The target is a DUF3907 family protein from Bacillaceae, possibly a single domain of it, with the sequence: MENTRLKSELKRVVVFLEDVVDKITNYLNDTTITSLENEIAGDKDYFLKLLKSIRKLVVFCEEALDACITILRNQPFKEDVANQLLFKVYQQCIERYFHPKNDVWYEDSRSAYSSTKAIVFRKTPPPSLADLITAFEDDFQVVREALDKGVQPQF

The starting design is an 83-residue minibinder with the sequence: GLEERYRRLREQAEEFAKREPEAGRAFLEYLERVDVRNEELLGSFERIFRYMLWSDDPEEYLPVLEDRMELDAELGASDEAAR

This is the structural model for those sequences.
Amino acid sequence: MENTRLKSELKRVVVFLEDVVDKITNYLNDTTITSLENEIAGDKDYFLKLLKSIRKLVVFCEEALDACITILRNQPFKEDVANQLLFKVYQQCIERYFHPKNDVWYEDSRSAYSSTKAIVFRKTPPPSLADLITAFEDDFQVVREALDKGVQPQF
Amino acid sequence: GLEERYRRLREQAEEFAKREPEAGRAFLEYLERVDVRNEELLGSFERIFRYMLWSDDPEEYLPVLEDRMELDAELGASDEAAR
Repeated sequence: MENTRLKSELKRVVVFLEDVVDKITNYLNDTTITSLENEIAGDKDYFLKLLKSIRKLVVFCEEALDACITILRNQPFKEDVANQLLFKVYQQCIERYFHPKNDVWYEDSRSAYSSTKAIVFRKTPPPSLADLITAFEDDFQVVREALDKGVQPQF
Repeated sequence: GLEERYRRLREQAEEFAKREPEAGRAFLEYLERVDVRNEELLGSFERIFRYMLWSDDPEEYLPVLEDRMELDAELGASDEAAR
């Protein structure tokens, strides 16, 4: 029974990561610093940092996705390895989305009280990039809550 | 084949290490521990190296490599125990 719950959680994470990787990869394939500067006048160095942050996020998500698939294929299914991987997804994919190391945006702690989106950009971002990042917020939050419950089995 | 992919990756990493000594040396140390026959692990190394090549902070990707090696080691130990 616990194997079934962990496998279901990993499969849910796979679906989530597949979507994130697909959408960010497609965005990056169609986007250059020049295309961002054509969208809106802004800070070129900030735009470059935004692209770097998104590129780093997709790398961690893509490697996590590959690892999830590998564990799901493994015979026998190793619960302890699966738990370690879910913790890494939380630390390196989920937390990196909400708290990028280069601080190009931040999570507003007051969003829980106001029903506004939590992601706040440090400077004016290109609209296409802002739309991409904020569109993911609900999905990232759902997975964050699911993984937090799994790591801390309070329910 | 897999041996040619491994040799090519090592050569590229040696060239990369000339301009990024710390990240390149660390990558080569991890790569030395890769079993050439482990295509999935070699593929992960190839993919991560491409990101390191274009990064201004390639050392940030080293934890990804370490995590993947830990995963493969845990899976390998399980396979032997299951026999």

The site is largely helical. At its centre, the target's hydrophobic V59 and F60 lie beside an acidic patch of E62, E63 and D66. The target's basic K52, K56, R96 and K101 gather at one end, while toward the other its A67, I71 and V81 form a second nonpolar surface, bordered by R73, N74, K78 and K88. The binder faces this site with helices 3 and 4 and the loop between them. Each variant is made from, and compared with, the best design so far, called the baseline. All structures, and whether binding rises or falls, are computed predictions that no measurement has confirmed.

The first variant, Y51F/L53E in helix 3, leaves the modelled interaction about as strong as in the starting design. Binder Y51 lies against target R55 and V59, and without its hydroxyl the ring keeps only V59. Binder position 53 makes no lasting contact as either leucine or glutamate. The contact with target R55 appears dispensable here, and the baseline is unchanged.

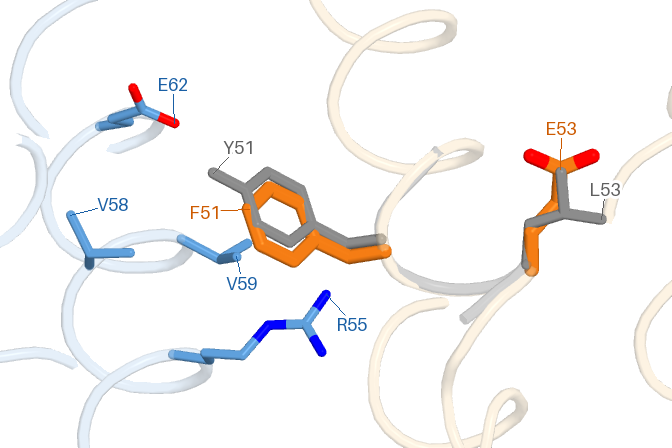
Y51F/L53E is shown with the old side chains in gray, the new ones in orange, and target R55, V58, V59 and E62 in blue. The close-ups each come from a single predicted structure, whose polar contacts are dashed; the text counts only contacts that most of the models share.

With R47W/D56Q, the modelled interaction gets much weaker. In the baseline, binder R47 in helix 3 forms salt bridges with target E63 and D66, and binder D56 in the loop pairs with target K52. The variant cannot be placed reliably, so its contacts are unknown. Both replacements remove a charge complementary to the target, a plausible cause that cannot be assigned to either alone.

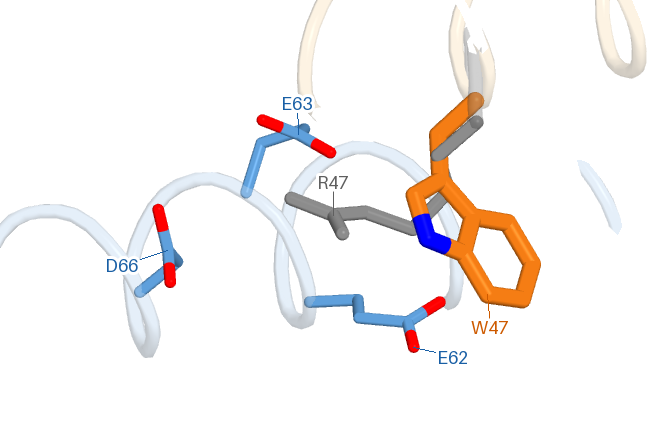
R47W is shown near target E62, E63 and D66, with the variant laid onto the earlier design's pose.

D67S, in helix 4, makes little difference to the modelled interaction. The serine gives up a salt bridge to target K88 but still rests against it and gains a hydrogen bond to target Q92. Binder E70 takes over the pairing with K88, while binder E60 loses its bridge to target R96. These exchanges seem to cancel, and the variant is not retained.

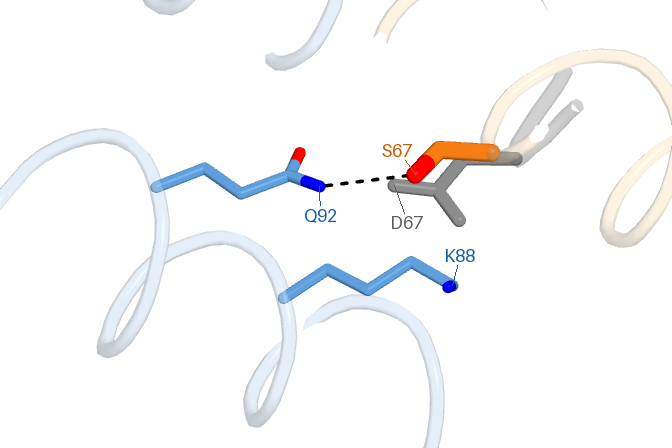
D67S is shown with target K88 and Q92.

E40D/L53E/V64L makes the modelled interaction stronger. In helix 3, binder E40 only grazed target T70, whereas the shorter D40 forms a salt bridge with target R73. In helix 4, binder L64 meets target F60 and E63 as valine did, perhaps filling the space better, and binder E53 remains out of contact. Binder Y51 also gains hydrogen bonds to target E62 and E63. The contributions cannot be separated, and all three replacements enter the baseline.

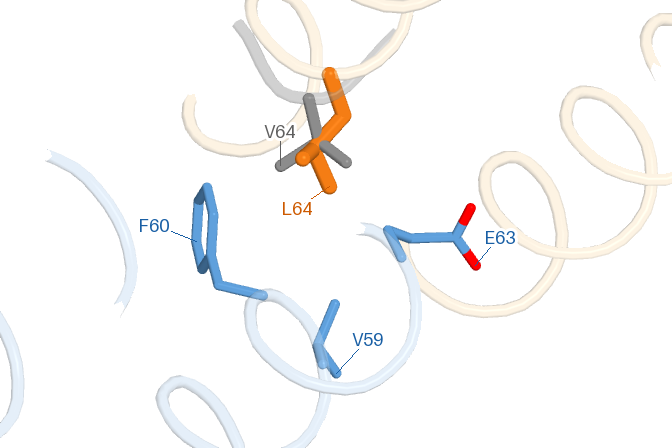
V64L is shown with target V59, F60 and E63.

E74V, in helix 4, weakens the modelled interaction. Both side chains make only glancing contact with target K78 and V81, so the local contacts explain little. Elsewhere, binder Y51 loses its hold on target E63 while gaining V58, and binder R68 loses a hydrogen bond to target T70. Valine is a poorer helix former than glutamate and may disturb the interface indirectly.

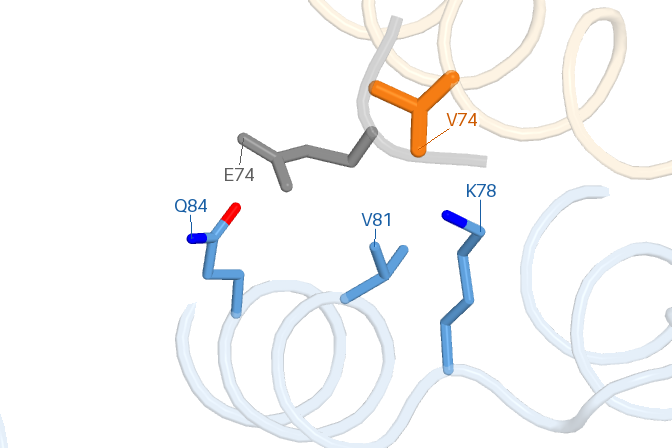
E74V is shown with target K78, V81 and Q84.

For I48N/Y51I/D67E, the modelled interaction is weaker than the baseline's. Binder N48 in helix 3 trades packing against target E63 for a hydrogen bond. Binder I51 keeps target V59 but cannot reproduce the tyrosine's hydrogen bonds, and binder E67 leaves target K88 for Q92. The bridge from binder D56 to target K52 also disappears, and binder E74 approaches the like-charged target D80. These costs presumably outweigh the new polar contacts.

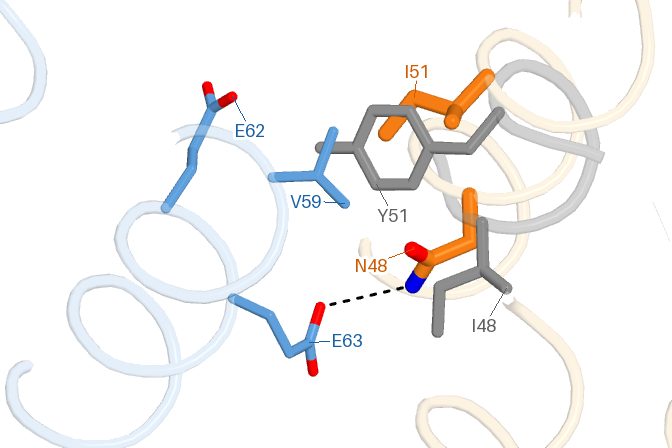
I48N/Y51I is shown with target V59, E62 and E63.

With Y51F/D67S, the modelled interaction gets stronger. No longer hydrogen-bonded to target E62 and E63, the ring at binder position 51 settles against target K56, V59 and F60, a largely nonpolar setting suited to phenylalanine. Binder W54 gains packing against target K52 and K56, and binder S67 again bonds to target Q92. Neither replacement brought a gain in variants of the starting design, so the benefit may depend on their combination or on the altered background. Both are carried forward.

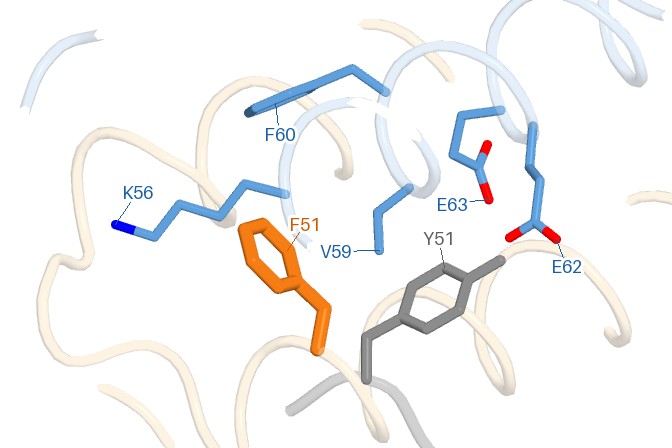
Y51F is shown with target K56, V59, F60, E62 and E63.

E60R/L75G, both in helix 4, greatly weakens the modelled interaction. Binder E60 had formed salt bridges with target K56 and R96, and binder L75 had covered target N74 and V81. No dependable arrangement of the new complex emerges. Arginine would bring a positive charge into a basic cluster, while glycine would remove packing and loosen the helix, so either could be responsible.

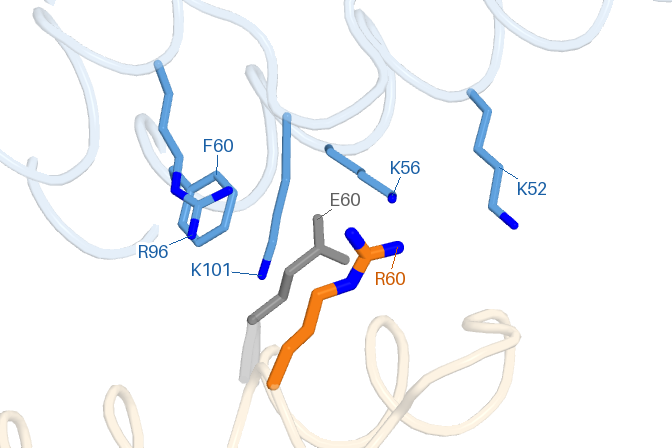
E60R is shown near target K52, K56, F60, R96 and K101, with the variant laid onto the earlier design's pose.

The single replacement I48K makes the modelled interaction much weaker. Binder I48 only brushes target E63 in the baseline, whereas the lysine forms salt bridges with target E63 and D66. At the same time, binder F51 loses target F60 and binder W54 loses target K56. The new ion pairs may not repay the cost of partly burying a charge and disturbing the aromatic packing.

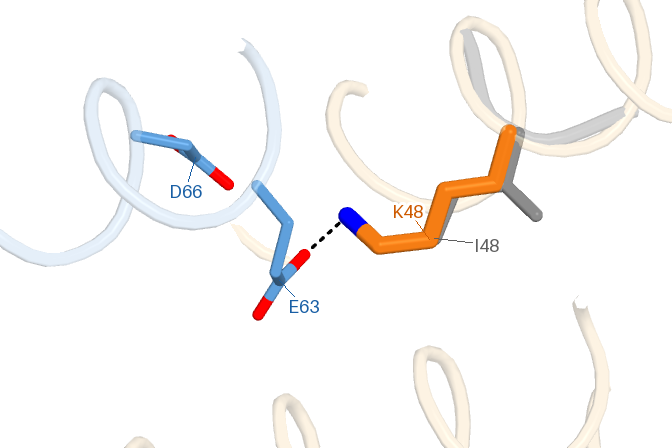
I48K is shown with target E63 and D66, with the old binder laid onto the new pose.

R47P/D56Q/L71I gives a far weaker modelled interaction. In the baseline, binder R47 pairs with target E62 and E63, binder D56 with target K52, and binder L71 in helix 4 sits on target A67, I71 and V81. The variant's placement is too uncertain to assign contacts. Proline probably disrupts helix 3, although the lost charges and the differently branched isoleucine may also contribute.

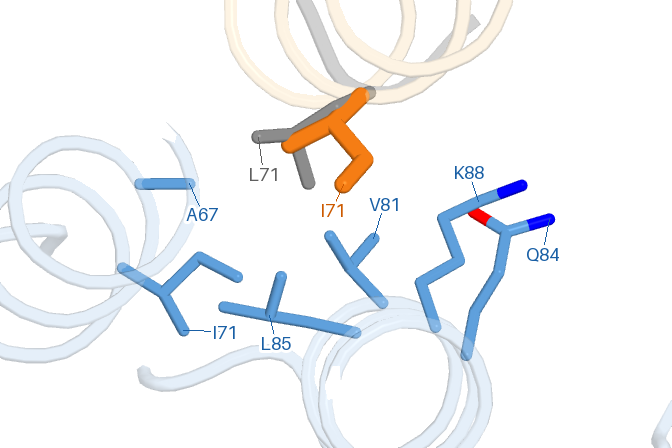
Binder L71I is shown with target A67, I71, V81, Q84, L85 and K88.

E60D strengthens the modelled interaction and joins the baseline. The aspartate keeps the salt bridges to target K56 and R96 and adds packing against target F60. Because this replacement stands alone, the gain belongs to it. A side chain shorter by one methylene apparently fits more snugly while supplying the same charge.

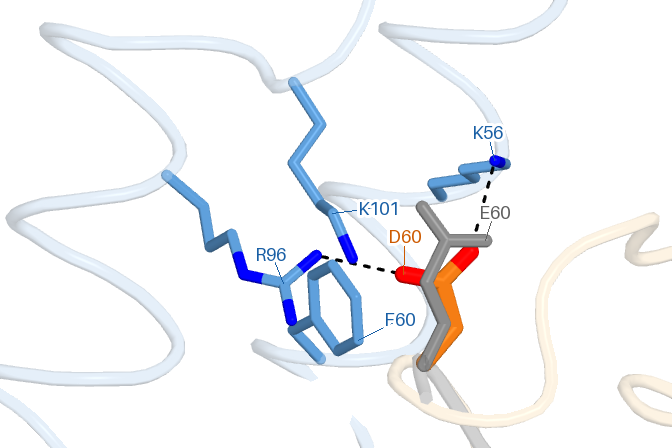
E60D is shown with target K56, F60, R96 and K101.

Under L71A/L75F, the modelled interaction becomes much weaker. The two binder leucines had together covered target A67, I71, N74 and V81, and their successors make only marginal contact. Binder R68 also loses its bridge to target D66, and binder S78 leaves target K78. Alanine is probably too small for this surface, and the larger phenylalanine one turn away does not appear to compensate.

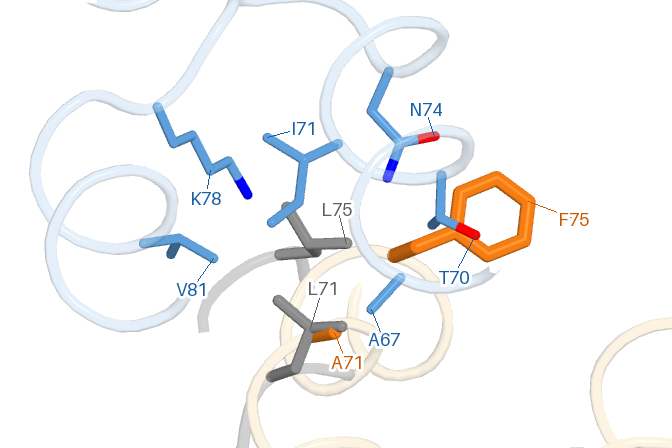
L71A/L75F is shown with target A67, T70, I71, N74, K78 and V81.

E59D/D60E/L75E, all in helix 4, sharply weakens the modelled interaction. Binder position 59 stays at the fringe, near target K101, and the return to glutamate at binder position 60 gives up target F60. Binder E75 hydrogen-bonds to target N74 but no longer covers V81. Reversing the earlier gain probably explains part of the loss, and placing a charge beside a nonpolar surface may add to it.

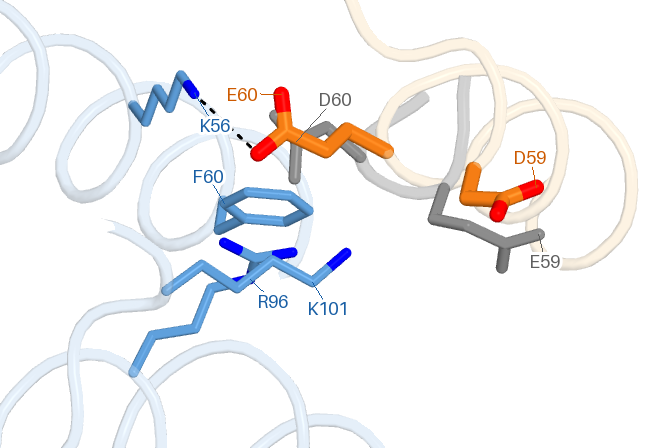
E59D/D60E is shown with target K56, F60, R96 and K101.

G1S/A13G/D79G leaves the modelled interaction essentially unchanged. Binder position 1, at the chain's start, and position 13, in helix 1, have no persistent target contact. Binder D79 in helix 4 only skims target N74 and Q75, so glycine seems to remove little of value. The baseline stays as it is.

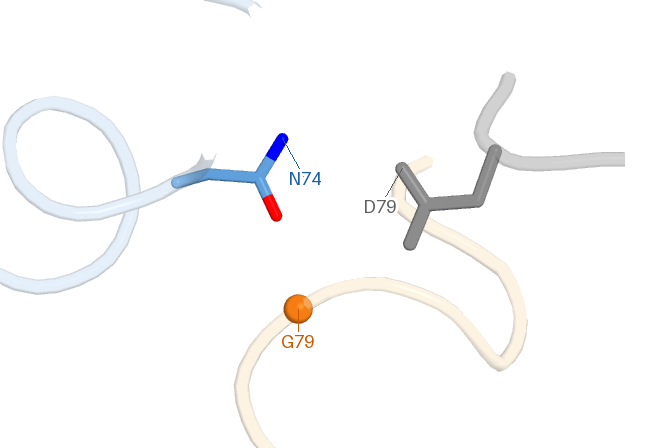
D79G is shown near target N74, with the old binder laid onto the new pose.

With R10L, the modelled interaction holds steady. Neither side chain at this helix 1 position engages the target, which fits the result. A backbone hydrogen bond appears between binder E74 and target K78 without evident benefit, and the replacement is not kept.

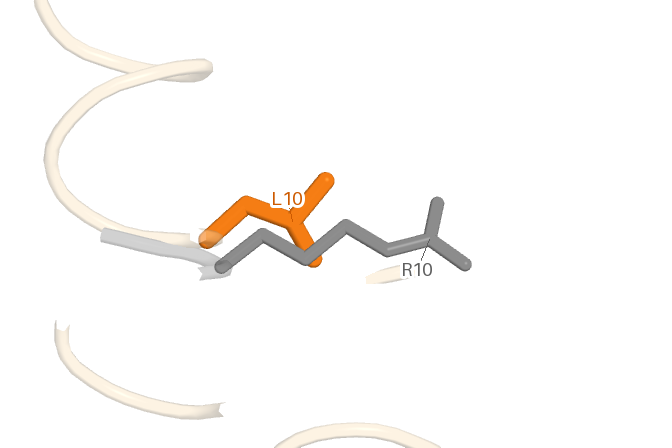
R10L is shown, with no target residue close enough to be drawn.

D56W/E59D/R68N makes the modelled interaction far weaker. Binder D56 had bridged target K52 and K56, and the tryptophan finds no stable partner. Binder R68 in helix 4 had paired with target E63 and D66 and hydrogen-bonded to T70, whereas the short, neutral asparagine scarcely reaches E63. Binder D59 gains bonds to target R96 and K101, apparently too little to offset the loss of charge pairing in two regions.

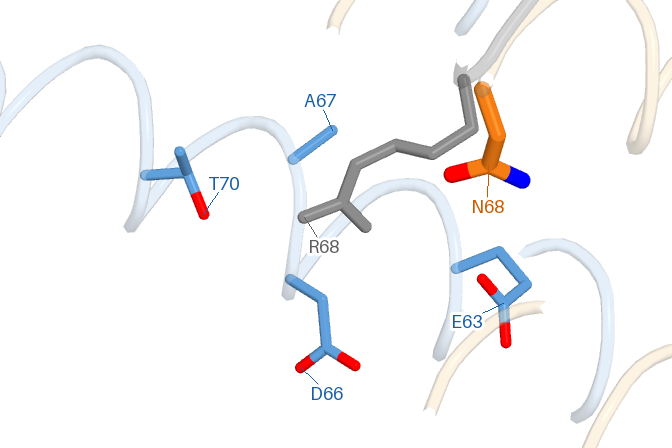
R68N is shown with target E63, D66, A67 and T70.

R47H/F51T/E74R yields a weaker modelled interaction. Binder H47 hydrogen-bonds to target E62 but lacks the bridge to E63. Binder T51 retains only target V59, and binder W54 loses its packing against target K52, R55 and K56. New salt bridges join binder R74 to target D80 and binder D57 to target K52 and K56. As with I48K, added ion pairs seem a poor exchange for aromatic packing, though no replacement is isolated here.

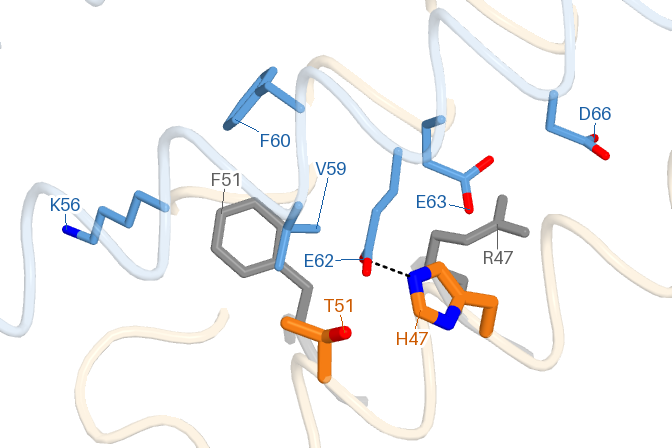
R47H/F51T is shown with target K56, V59, F60, E62, E63 and D66.

E32D/S55T/E66Q has no appreciable effect on the modelled interaction. Binder positions 32 in helix 2 and 66 in helix 4 make no steady contact, and loop position 55 only grazes target K56 with either side chain. Binder R68 and L71 lose some contacts while binder E59 and L64 gain others, perhaps in balance. The variant is set aside.

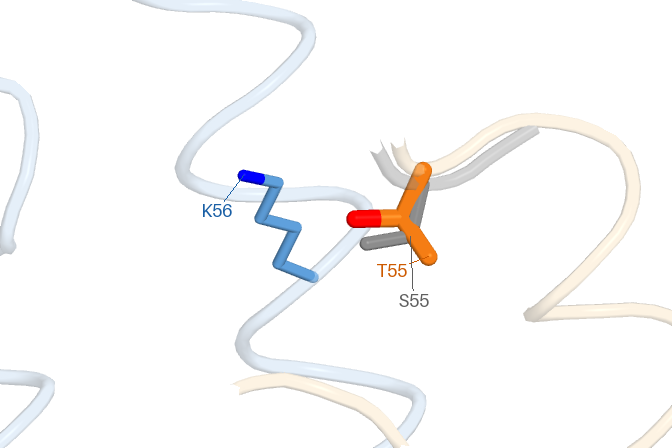
S55T is shown with target K56.

S78D, in helix 4, leaves the modelled interaction at about the baseline's strength. The aspartate rests against target K78 as serine did and adds a salt bridge to it, while binder E74 gains a backbone hydrogen bond to the same lysine. An ion pair at the rim, where water competes, may be worth little, and the replacement is not adopted.

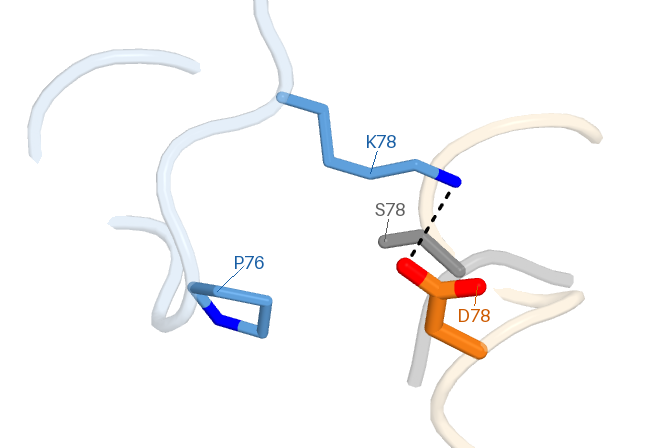
S78D is shown with target P76 and K78.

The best design overall carries E40D/Y51F/L53E/E60D/V64L/D67S. Its interface is predicted with confidence, and its modelled interaction is much stronger than that of the starting design.

Its sequence is: GLEERYRRLREQAEEFAKREPEAGRAFLEYLERVDVRNEDLLGSFERIFRFMEWSDDPEDYLPLLESRMELDAELGASDEAAR

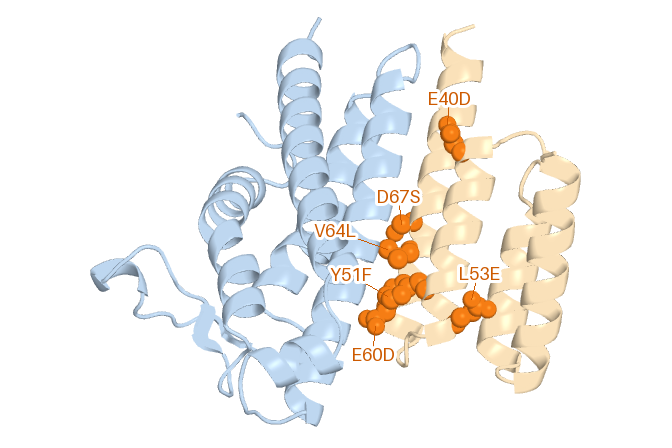
The whole final complex is shown with the target in pale blue, the binder in pale orange, and the side chains that differ from the start as orange spheres.

Against this target, the predictions favor hydrophobic packing flanked by complementary charges. Binder F51 and L64 cover the patch formed by target V59 and F60, with binder W54 lying along target K52, R55 and K56. Leucines at binder positions 71 and 75 cover the surface around target V81. The target's basic end is best matched by acids at binder positions 56 and 60, with aspartate preferred to glutamate at 60. Its acidic patch is met by binder R47 and R68 and a hydrogen bond from binder S44. Binder D40 and S67 add polar contacts with target R73 and Q92, although each was favored only alongside other replacements.

The predictions disfavor lysine in place of isoleucine at binder position 48 and valine at 74. They also disfavor variants that remove the aromatic ring at binder position 51, replace the leucines at 71 or 75, or give up the charges at 47, 56, 60 or 68, though this evidence comes from combined replacements. Changes away from the interface make little predicted difference, and an extra salt bridge is no assurance of a stronger modelled interaction, particularly when nonpolar packing is lost with it.